# Engineering an antibody Fv against a YdhG-like protein

The target was a YdhG-like domain-containing protein from Alphaproteobacteria.

Target sequence: MSDVQAYLDALPSVTRDSIDALRSIVKAAGPDLHESIKWNAPSFALDCEDRITLGVERKGGVRAVLHRGSKRVEDHFTFDDPDGLAKWPSPDRGVLIFADASAVNANRQSLKILFTRWLEATH

Starting Fv, numbered sequentially along each chain: VH: DVKLVESGGGLVKLGGSLKLSCAASGFDFLLYRMSWVRQTPEKRLELVATIKVTGNTAYHPDTMKGRFTISRDNAKNTLYLQMSSLKSEDTALYYCARVSLTRGLAMDYWGQGTTLTVSS VL: DVVMTQTPLSLPVSLGDPASISCRSSQSVVNKHGINFLHWYLQKPGQSPKLLIYKASNRASGVPDKFSGSGSGTDFTLKISRVEAEDQGVYFCSQSLQLPYTFGGGTKLEIK

Modelled complex:
């Protein structure tokens, strides 16, 4: 059993469905990304750099975090989120929060585009 | 099945213009960077242009700047190459190629190509 | 531009023998994480190029394990353990670390 599968098996079914919906979208946006457990949740790496990390909110919602890893990067990085899908506490860290799988899937195409653009901007 | 079909090639006089098209199917075109690559009569492969997912960022090597313009219509799943001021060295087989970000920007699928011949 | 130099330019091989193709880049094609942005393509007679190996050593989907890639930085090798008739064609290396992406001059593999 993989560490990702063990993580999923430990979730309540509603939360698992929401995380699986996010996982499905990330995999569509970046085929062959390396998935592992980082920061206690599924994390997706492009060329050994974690770029999209999922998570569970305390009240049962789920999140996706767009980031450039754990090490600080100092540059003039910018990234456009024209649909406002994420909150941006910094220019290179975006946080998306969803109540459930239905909310995730309602944004499926927009999320695929955002995640693909993120991976392209940060590779 | 991923399918890329180039069209619009032909015989053109020096200084002329031509627009190539590439129809894409079998994958979500919107999610991929795309390239034009040409193969010269000597069989050398050269990048002609590459374009990012949204179409806002295009790259042309210096030898093609000002003469060639890559564009994409994501609603029609079509890639374009507008060529002008054609020279004899532009005679080549022009391929449309899909660029895979997760495969290190390798070109993981190529069309069959369309031939441009520039005559004097 | 990063210049890609392949050797040999022509590679006649007896059926069933191994083959080895070298690719050298004028600049390093490895990123800060050790990922080599070096790829191999095969163009069979009358066909378009097809991706064979990506990131120096990863076989593309459907590529037999007789093909293997190795190397790092500026020196790369493609090996074919046992050459068959369907392996004939021109092999190209390519780098994608820097724009413009560039290709080697090709190695024509033929059964002698």
């Amino acid at each position: 059993m993989s560490d990702v599968q063990a993580y999923l098996d430990a979730l309540p079914s509603v939360t698992r469905d929401s995380i699986d919906a996010l996982r499905s979208i990330v995999k569509a946006a970046g085929p062959d990304l390396h998935e592992s457990i980082k920061w206690n949740a599924p994390s997706f790496a492009l060329d050994c750099e974690d770029r999209i990390t999922l998570g569970v909110e305390r009240k049962g919602g789920v999140r996706a975090v767009l980031h450039r890893g754990s090490k600080r990067v100092e540059d003039h990085f910018t990234f456009d989120d024209p649909d406002g899908l994420a909150k941006w506490p910094s220019p290179d860290r975006g946080v998306l929060i969803f109540a459930d799988a239905s909310a995730v899937n309602a944004n499926r195409q927009s999320l695929k585009i955002l995640f693909t653009r993120w991976l392209e901007a940060t590779h | 099945d991923v399918k890329l079909v180039e069209s619009g090639g032909g015989l053109v006089k020096l200084g002329g213009s031509l627009k190539l098209s590439c129809a894409a199917s079998g994958f979500d075109f919107l999610l991929y960077r795309m390239s034009w690559v040409r193969q010269t009569p000597e069989k050398r492969l050269e990048l002609v242009a590459t374009i990012k997912v949204t179409g806002n960022t295009a790259y042309h090597p210096d030898t093609m700047k000002g003469r060639f313009t890559i564009s994409r219509d994501n609603a029609k799943n079509t890639l374009y190459l507008q060529m002008s001021s054609l020279k004899s060295e532009d005679t080549a087989l022009y391929y449309c190629a899909r660029v895979s970000l997760t495969r290190g920007l390798a070109m993981d699928y190529w069309g069959q190509g369309t031939t441009l011949t520039v005559s004097s | 531009d990063v210049v890609m130099t392949q050797t040999p330019l022509s590679l006649p091989v007896s059926l069933g023998d191994p083959a080895s193709i070298s690719c050298r880049s004028s600049q390093s094609v490895v990123n800060k994480h050790g990922i080599n942005f070096l790829h191999w393509y095969l163009q069979k007679p009358g066909q378009s190029p097809k991706l064979l190996i990506y990131k120096a050593s990863n076989r593309a989907s459907g590529v037999p394990d007789k093909f293997s890639g190795s190397g790092s930085g500026t020196d790369f090798t493609l090996k074919i353990s046992r050459v068959e008739a369907e392996d004939q064609g021109v092999y190209f290396c390519s780098q994608s670390l820097q724009l413009p992406y560039t290709f080697g001059g090709g190695t024509k593999l033929e059964i002698k």

Every structure, and every gain, loss or neutral effect on binding, was computed rather than measured.

## Contacts around H123 and the K112–E120 helix

The first candidate was H:L105F+L:F37L (H: and L: mark the binder's heavy and light chains; target residues have no prefix). H:L105 in CDR-H3 rested against H123, while L:F37 in CDR-L1 grazed D47. Predicted binding after these swaps was greatly reduced. The complex could not be modelled reliably, and neither swap could be blamed individually.

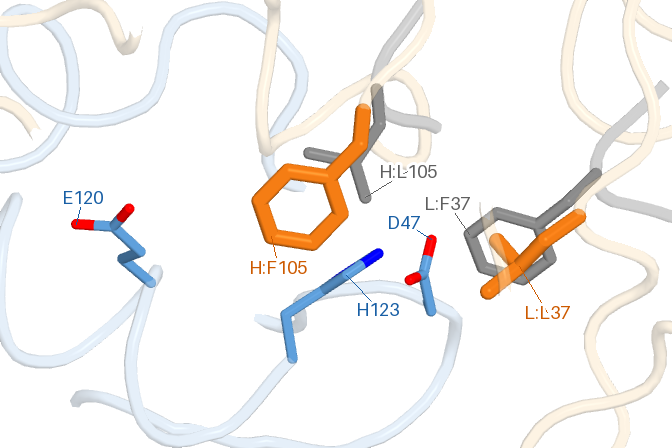
H:L105F+L:F37L near D47, E120 and H123, with old side chains gray, new ones orange and target residues blue. Dashes in these pictures mark polar contacts in a single prediction; the text follows the consensus of the predictions, so the two can differ.

H:D28S changed a CDR-H1 aspartate that formed a salt bridge with K112. With this swap, the binder was expected to grip more loosely than the baseline, still the starting Fv. No dependable structure emerged, but losing the charge pair was a plausible cause.

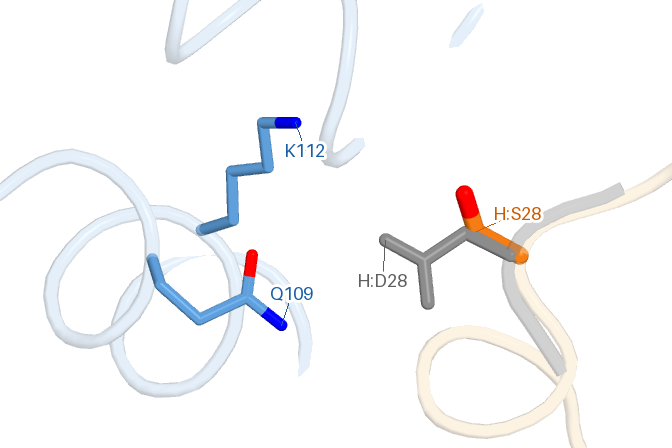
H:D28S beside Q109 and K112.

H:L30E+H:R33A replaced two CDR-H1 residues, a leucine lying against I113 and an arginine salt-bridged to E120. The pair was computed to be favorable for binding and became the baseline. H:E30 kept the I113 contact and added a hydrogen bond to Q109, while H:A33 only brushed E120. Elsewhere, L:F37 met H123 and H:D28 lost its bridge to K112. The new contacts may have outweighed both lost bridges, since exposed charge pairs often contribute little.

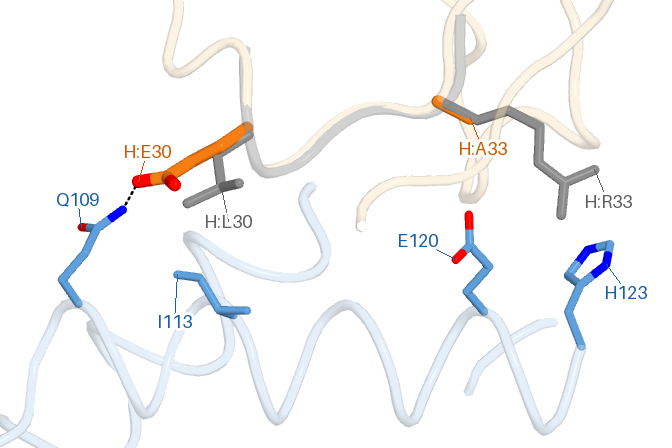
H:L30E+H:R33A with Q109, I113, E120 and H123.

## The helix face and the P31 loop

H:L31W+H:T102I altered a CDR-H1 leucine touching K112 and I113, and a CDR-H3 threonine that contacted G30, P31 and L33 and hydrogen-bonded to the P31 backbone. The combination was predicted to be highly detrimental. It yielded no trustworthy pose; tryptophan's bulk or isoleucine's lack of a hydroxyl could have been responsible.

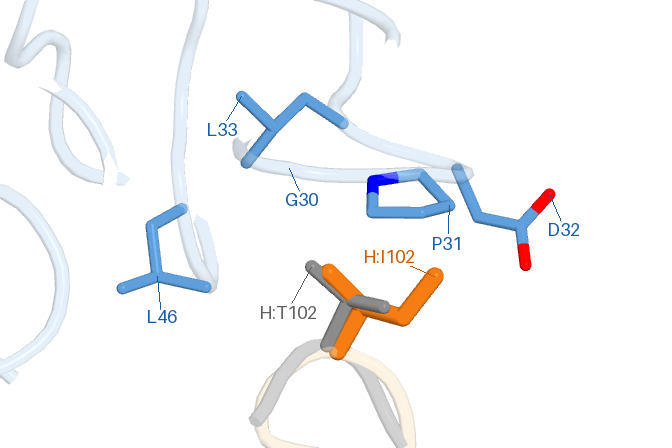
H:T102I laid onto the earlier design's pose, with G30, P31, D32, L33 and L46.

H:L31V shortened the same leucine beside K112 and I113. The modelled grip neither tightened nor loosened appreciably, and leucine stayed. Valine touched P31, K112 and T116, and both H:D28 and H:E30 formed salt bridges with K112. Losses probably offset these gains: H:D28 gave up a hydrogen bond to Q109, and CDR-H3 lost packing against E120 and G30.

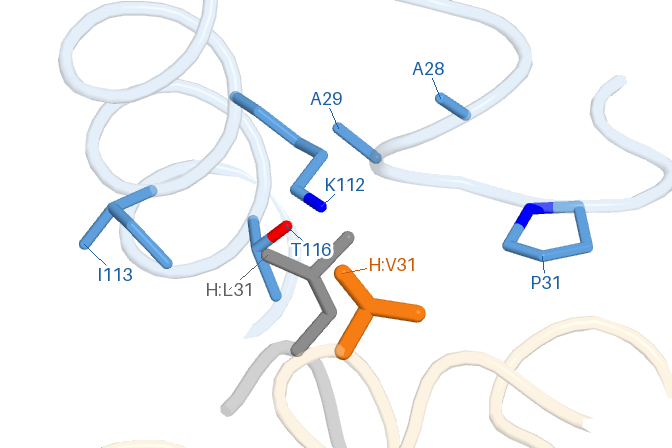
H:L31V among P31, K112, I113 and T116.

H:T54S removed a methyl group from a CDR-H2 threonine that leaned on R117. Predicted binding improved, and the swap joined the baseline. Serine only skimmed R117 and E120, while H:L105 and L:F37 lost their packing against H123. These contacts did not explain the gain.

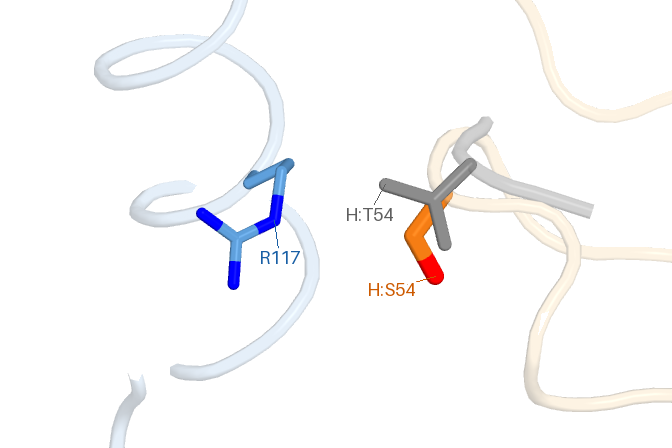
H:T54S next to R117.

H:L31W, this time alone, enlarged the leucine contacting K112, I113 and, in this baseline, T116. The candidate was expected to hold the target far more loosely than the baseline. No reliable pose was found, though the indole was probably too large to sit against the helix. This swap thus needed no change at H:T102 to do harm.

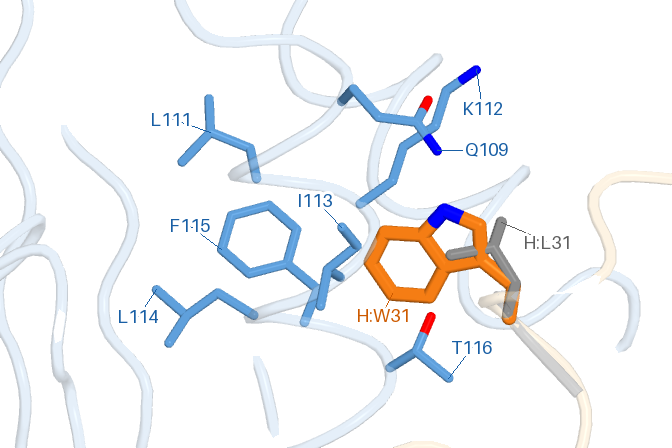
H:L31W laid onto the earlier design's pose, with Q109, K112, I113 and T116.

## The light-chain edge and CDR-H3

L:L99K placed a charge at a CDR-L3 position with no persistent target contact. The swap was computed to favor binding and was carried forward. Lysine made no lasting contact either, but a backbone hydrogen bond appeared between H:S54 and E120, and H:L105 returned to H123. The effect was presumably indirect, perhaps through loop positioning or long-range attraction to the target's acidic residues.

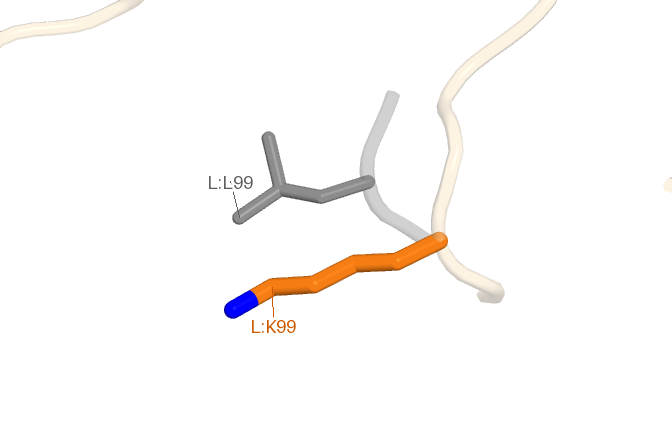
L:L99K, with no target residue close enough to be drawn.

H:L101Y+H:R103H changed a CDR-H3 leucine nestled among L46, L119, E120 and H123, and an arginine salt-bridged to D32. Together they were predicted to be very damaging to binding. Without a credible model, crowding by tyrosine and loss of the charge pair both remained possible explanations.

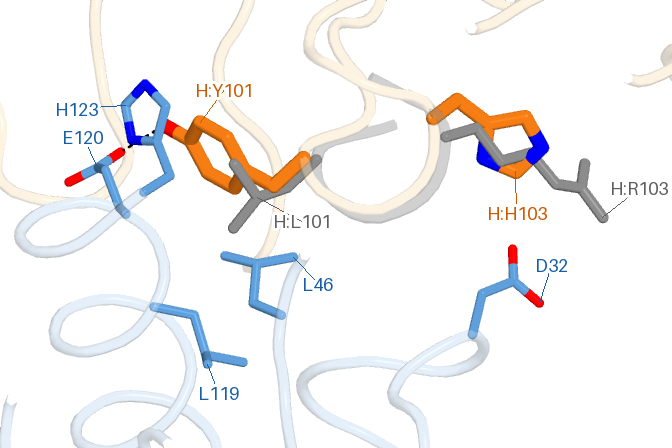
H:L101Y+H:R103H with D32, L46, L119, E120 and H123.

## Heavy-chain contacts along the helix and neighboring loop

H:E30L restored the original leucine in place of the glutamate that bonded to Q109 and touched I113. The modelled grip loosened, so glutamate stayed. Leucine made only glancing contact with either residue, suggesting that glutamate's hydrogen bond had contributed to the earlier paired gain.

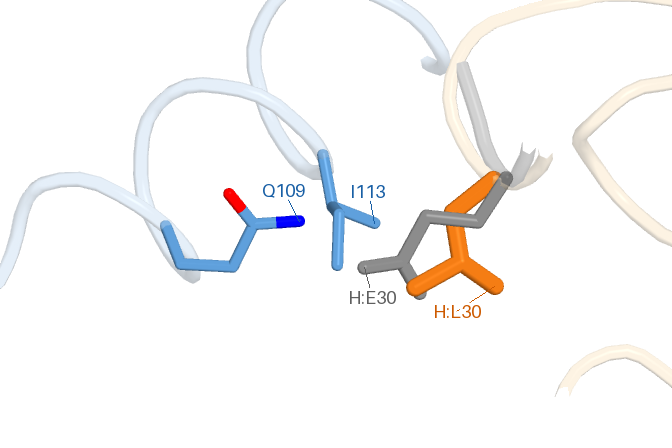
H:E30L beside Q109 and I113.

H:L31P+H:L101V replaced one leucine against K112 and I113 and another among L46, L119, E120 and H123. Predicted binding fell sharply, and the binder could not be placed with confidence. Proline may have distorted CDR-H1, or valine may have been too short to fill leucine's place.

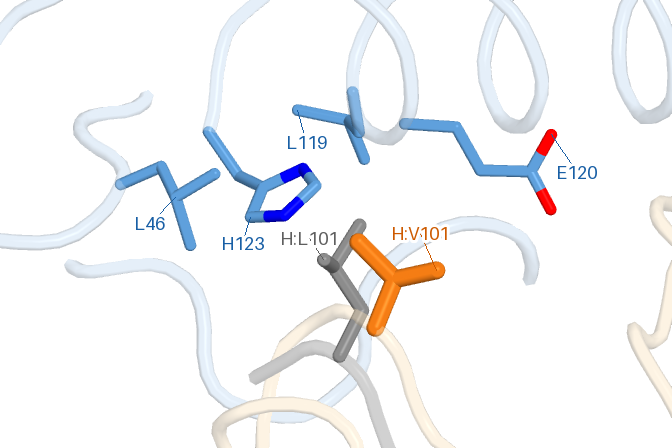
H:L101V among L46, L119, E120 and H123.

H:T102Y exchanged the threonine that lay against G30, P31 and L33 and bonded to the P31 backbone. This candidate was expected to grip less tightly than the baseline. Tyrosine kept the packing and also reached L46 and L119, but bonded to the A29 backbone instead. The broader contact apparently could not replace threonine's close fit to the loop.

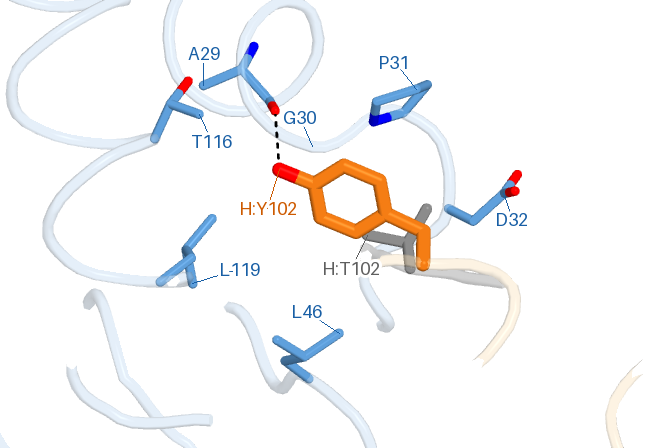
H:T102Y with A29, G30, P31, L46 and L119.

H:L31K introduced a positive charge where leucine met K112 and I113. It was computed to be strongly unfavorable for binding. No well-defined complex resulted, but repulsion from K112 or the cost of partly burying a charge offered likely reasons.

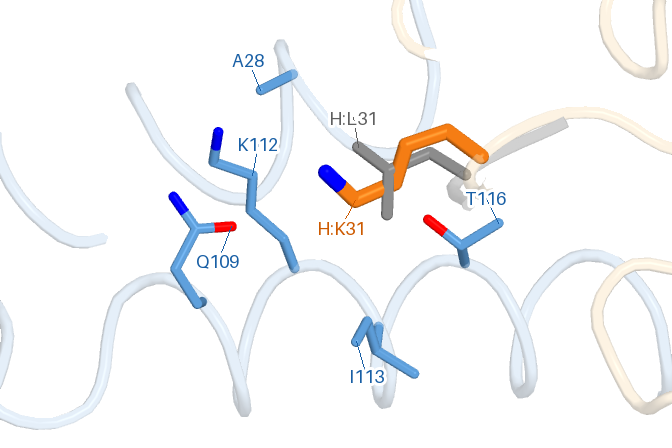
H:L31K near K112, I113 and T116.

H:L31F put an aromatic ring in place of that leucine against K112 and I113. The swap was predicted to be severely detrimental to binding. Phenylalanine kept both contacts, but H:E30 lost its packing against I113, H:R103 lost its bridge to D32, and H:D28 traded its Q109 hydrogen bond for a bridge to K112. Accommodating the ring seemed to disturb the wider interface.

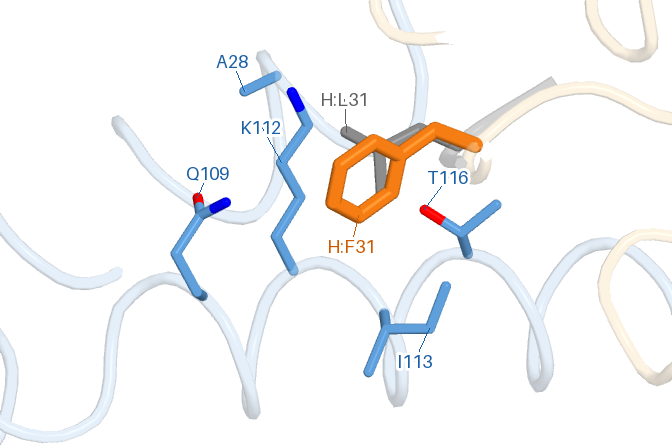
H:L31F with Q109, K112, I113 and T116.

H:K52A truncated a CDR-H2 lysine lying along E120. Predicted binding was much reduced. Alanine scarcely reached E120, and the backbone hydrogen bond between H:S54 and E120 disappeared. Lysine's length and charge probably helped seat the loop against this glutamate.

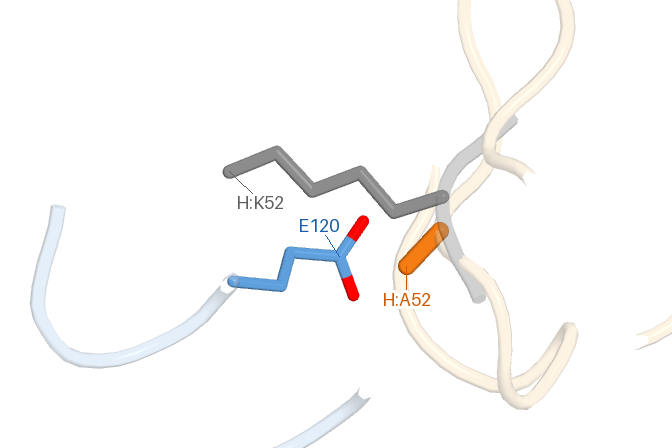
H:K52A next to E120.

## The whole interface

The best design carried H:L30E+H:R33A+H:T54S+L:L99K and was predicted to bind far better than the starting Fv, with a confidently modelled interface.

Final sequence: VH: DVKLVESGGGLVKLGGSLKLSCAASGFDFELYAMSWVRQTPEKRLELVATIKVSGNTAYHPDTMKGRFTISRDNAKNTLYLQMSSLKSEDTALYYCARVSLTRGLAMDYWGQGTTLTVSS VL: DVVMTQTPLSLPVSLGDPASISCRSSQSVVNKHGINFLHWYLQKPGQSPKLLIYKASNRASGVPDKFSGSGSGTDFTLKISRVEAEDQGVYFCSQSLQKPYTFGGGTKLEIK

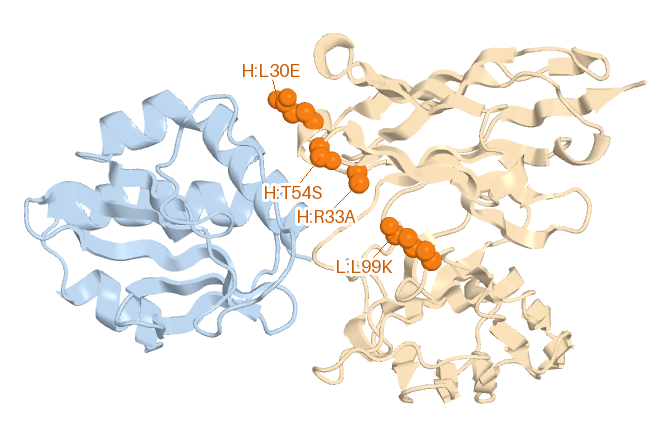
The final complex, with the target pale blue, the binder pale orange and side chains that differ from the start as orange spheres.

Along the target helix, the predictions favored acidic H:D28 and H:E30 near Q109 and K112, and a modest aliphatic side chain, leucine or valine, at H:31. Around E120 they favored the long, positive H:K52 and small H:S54 flanking H:V53. The H:R33 salt bridge was dispensable, at least alongside H:L30E, and lysine was preferred at L:99 despite making no steady contact.

In CDR-H3, the favored arrangement kept small, hydroxyl-bearing H:T102 on the P31 loop, aliphatic H:L101 against L46 and L119, positive H:R103 at D32, and H:L105 with L:F37 at H123; of these, only H:T102 was varied alone. L:K32, L:H33, L:I35 and L:K55 covered the acidic D47–E49 stretch but were never varied.

The predictions argued against aromatic residues or lysine at H:31, tyrosine at H:102, serine at H:28 and alanine at H:52. They rewarded side chains that fitted their sites over those that merely touched more of the target.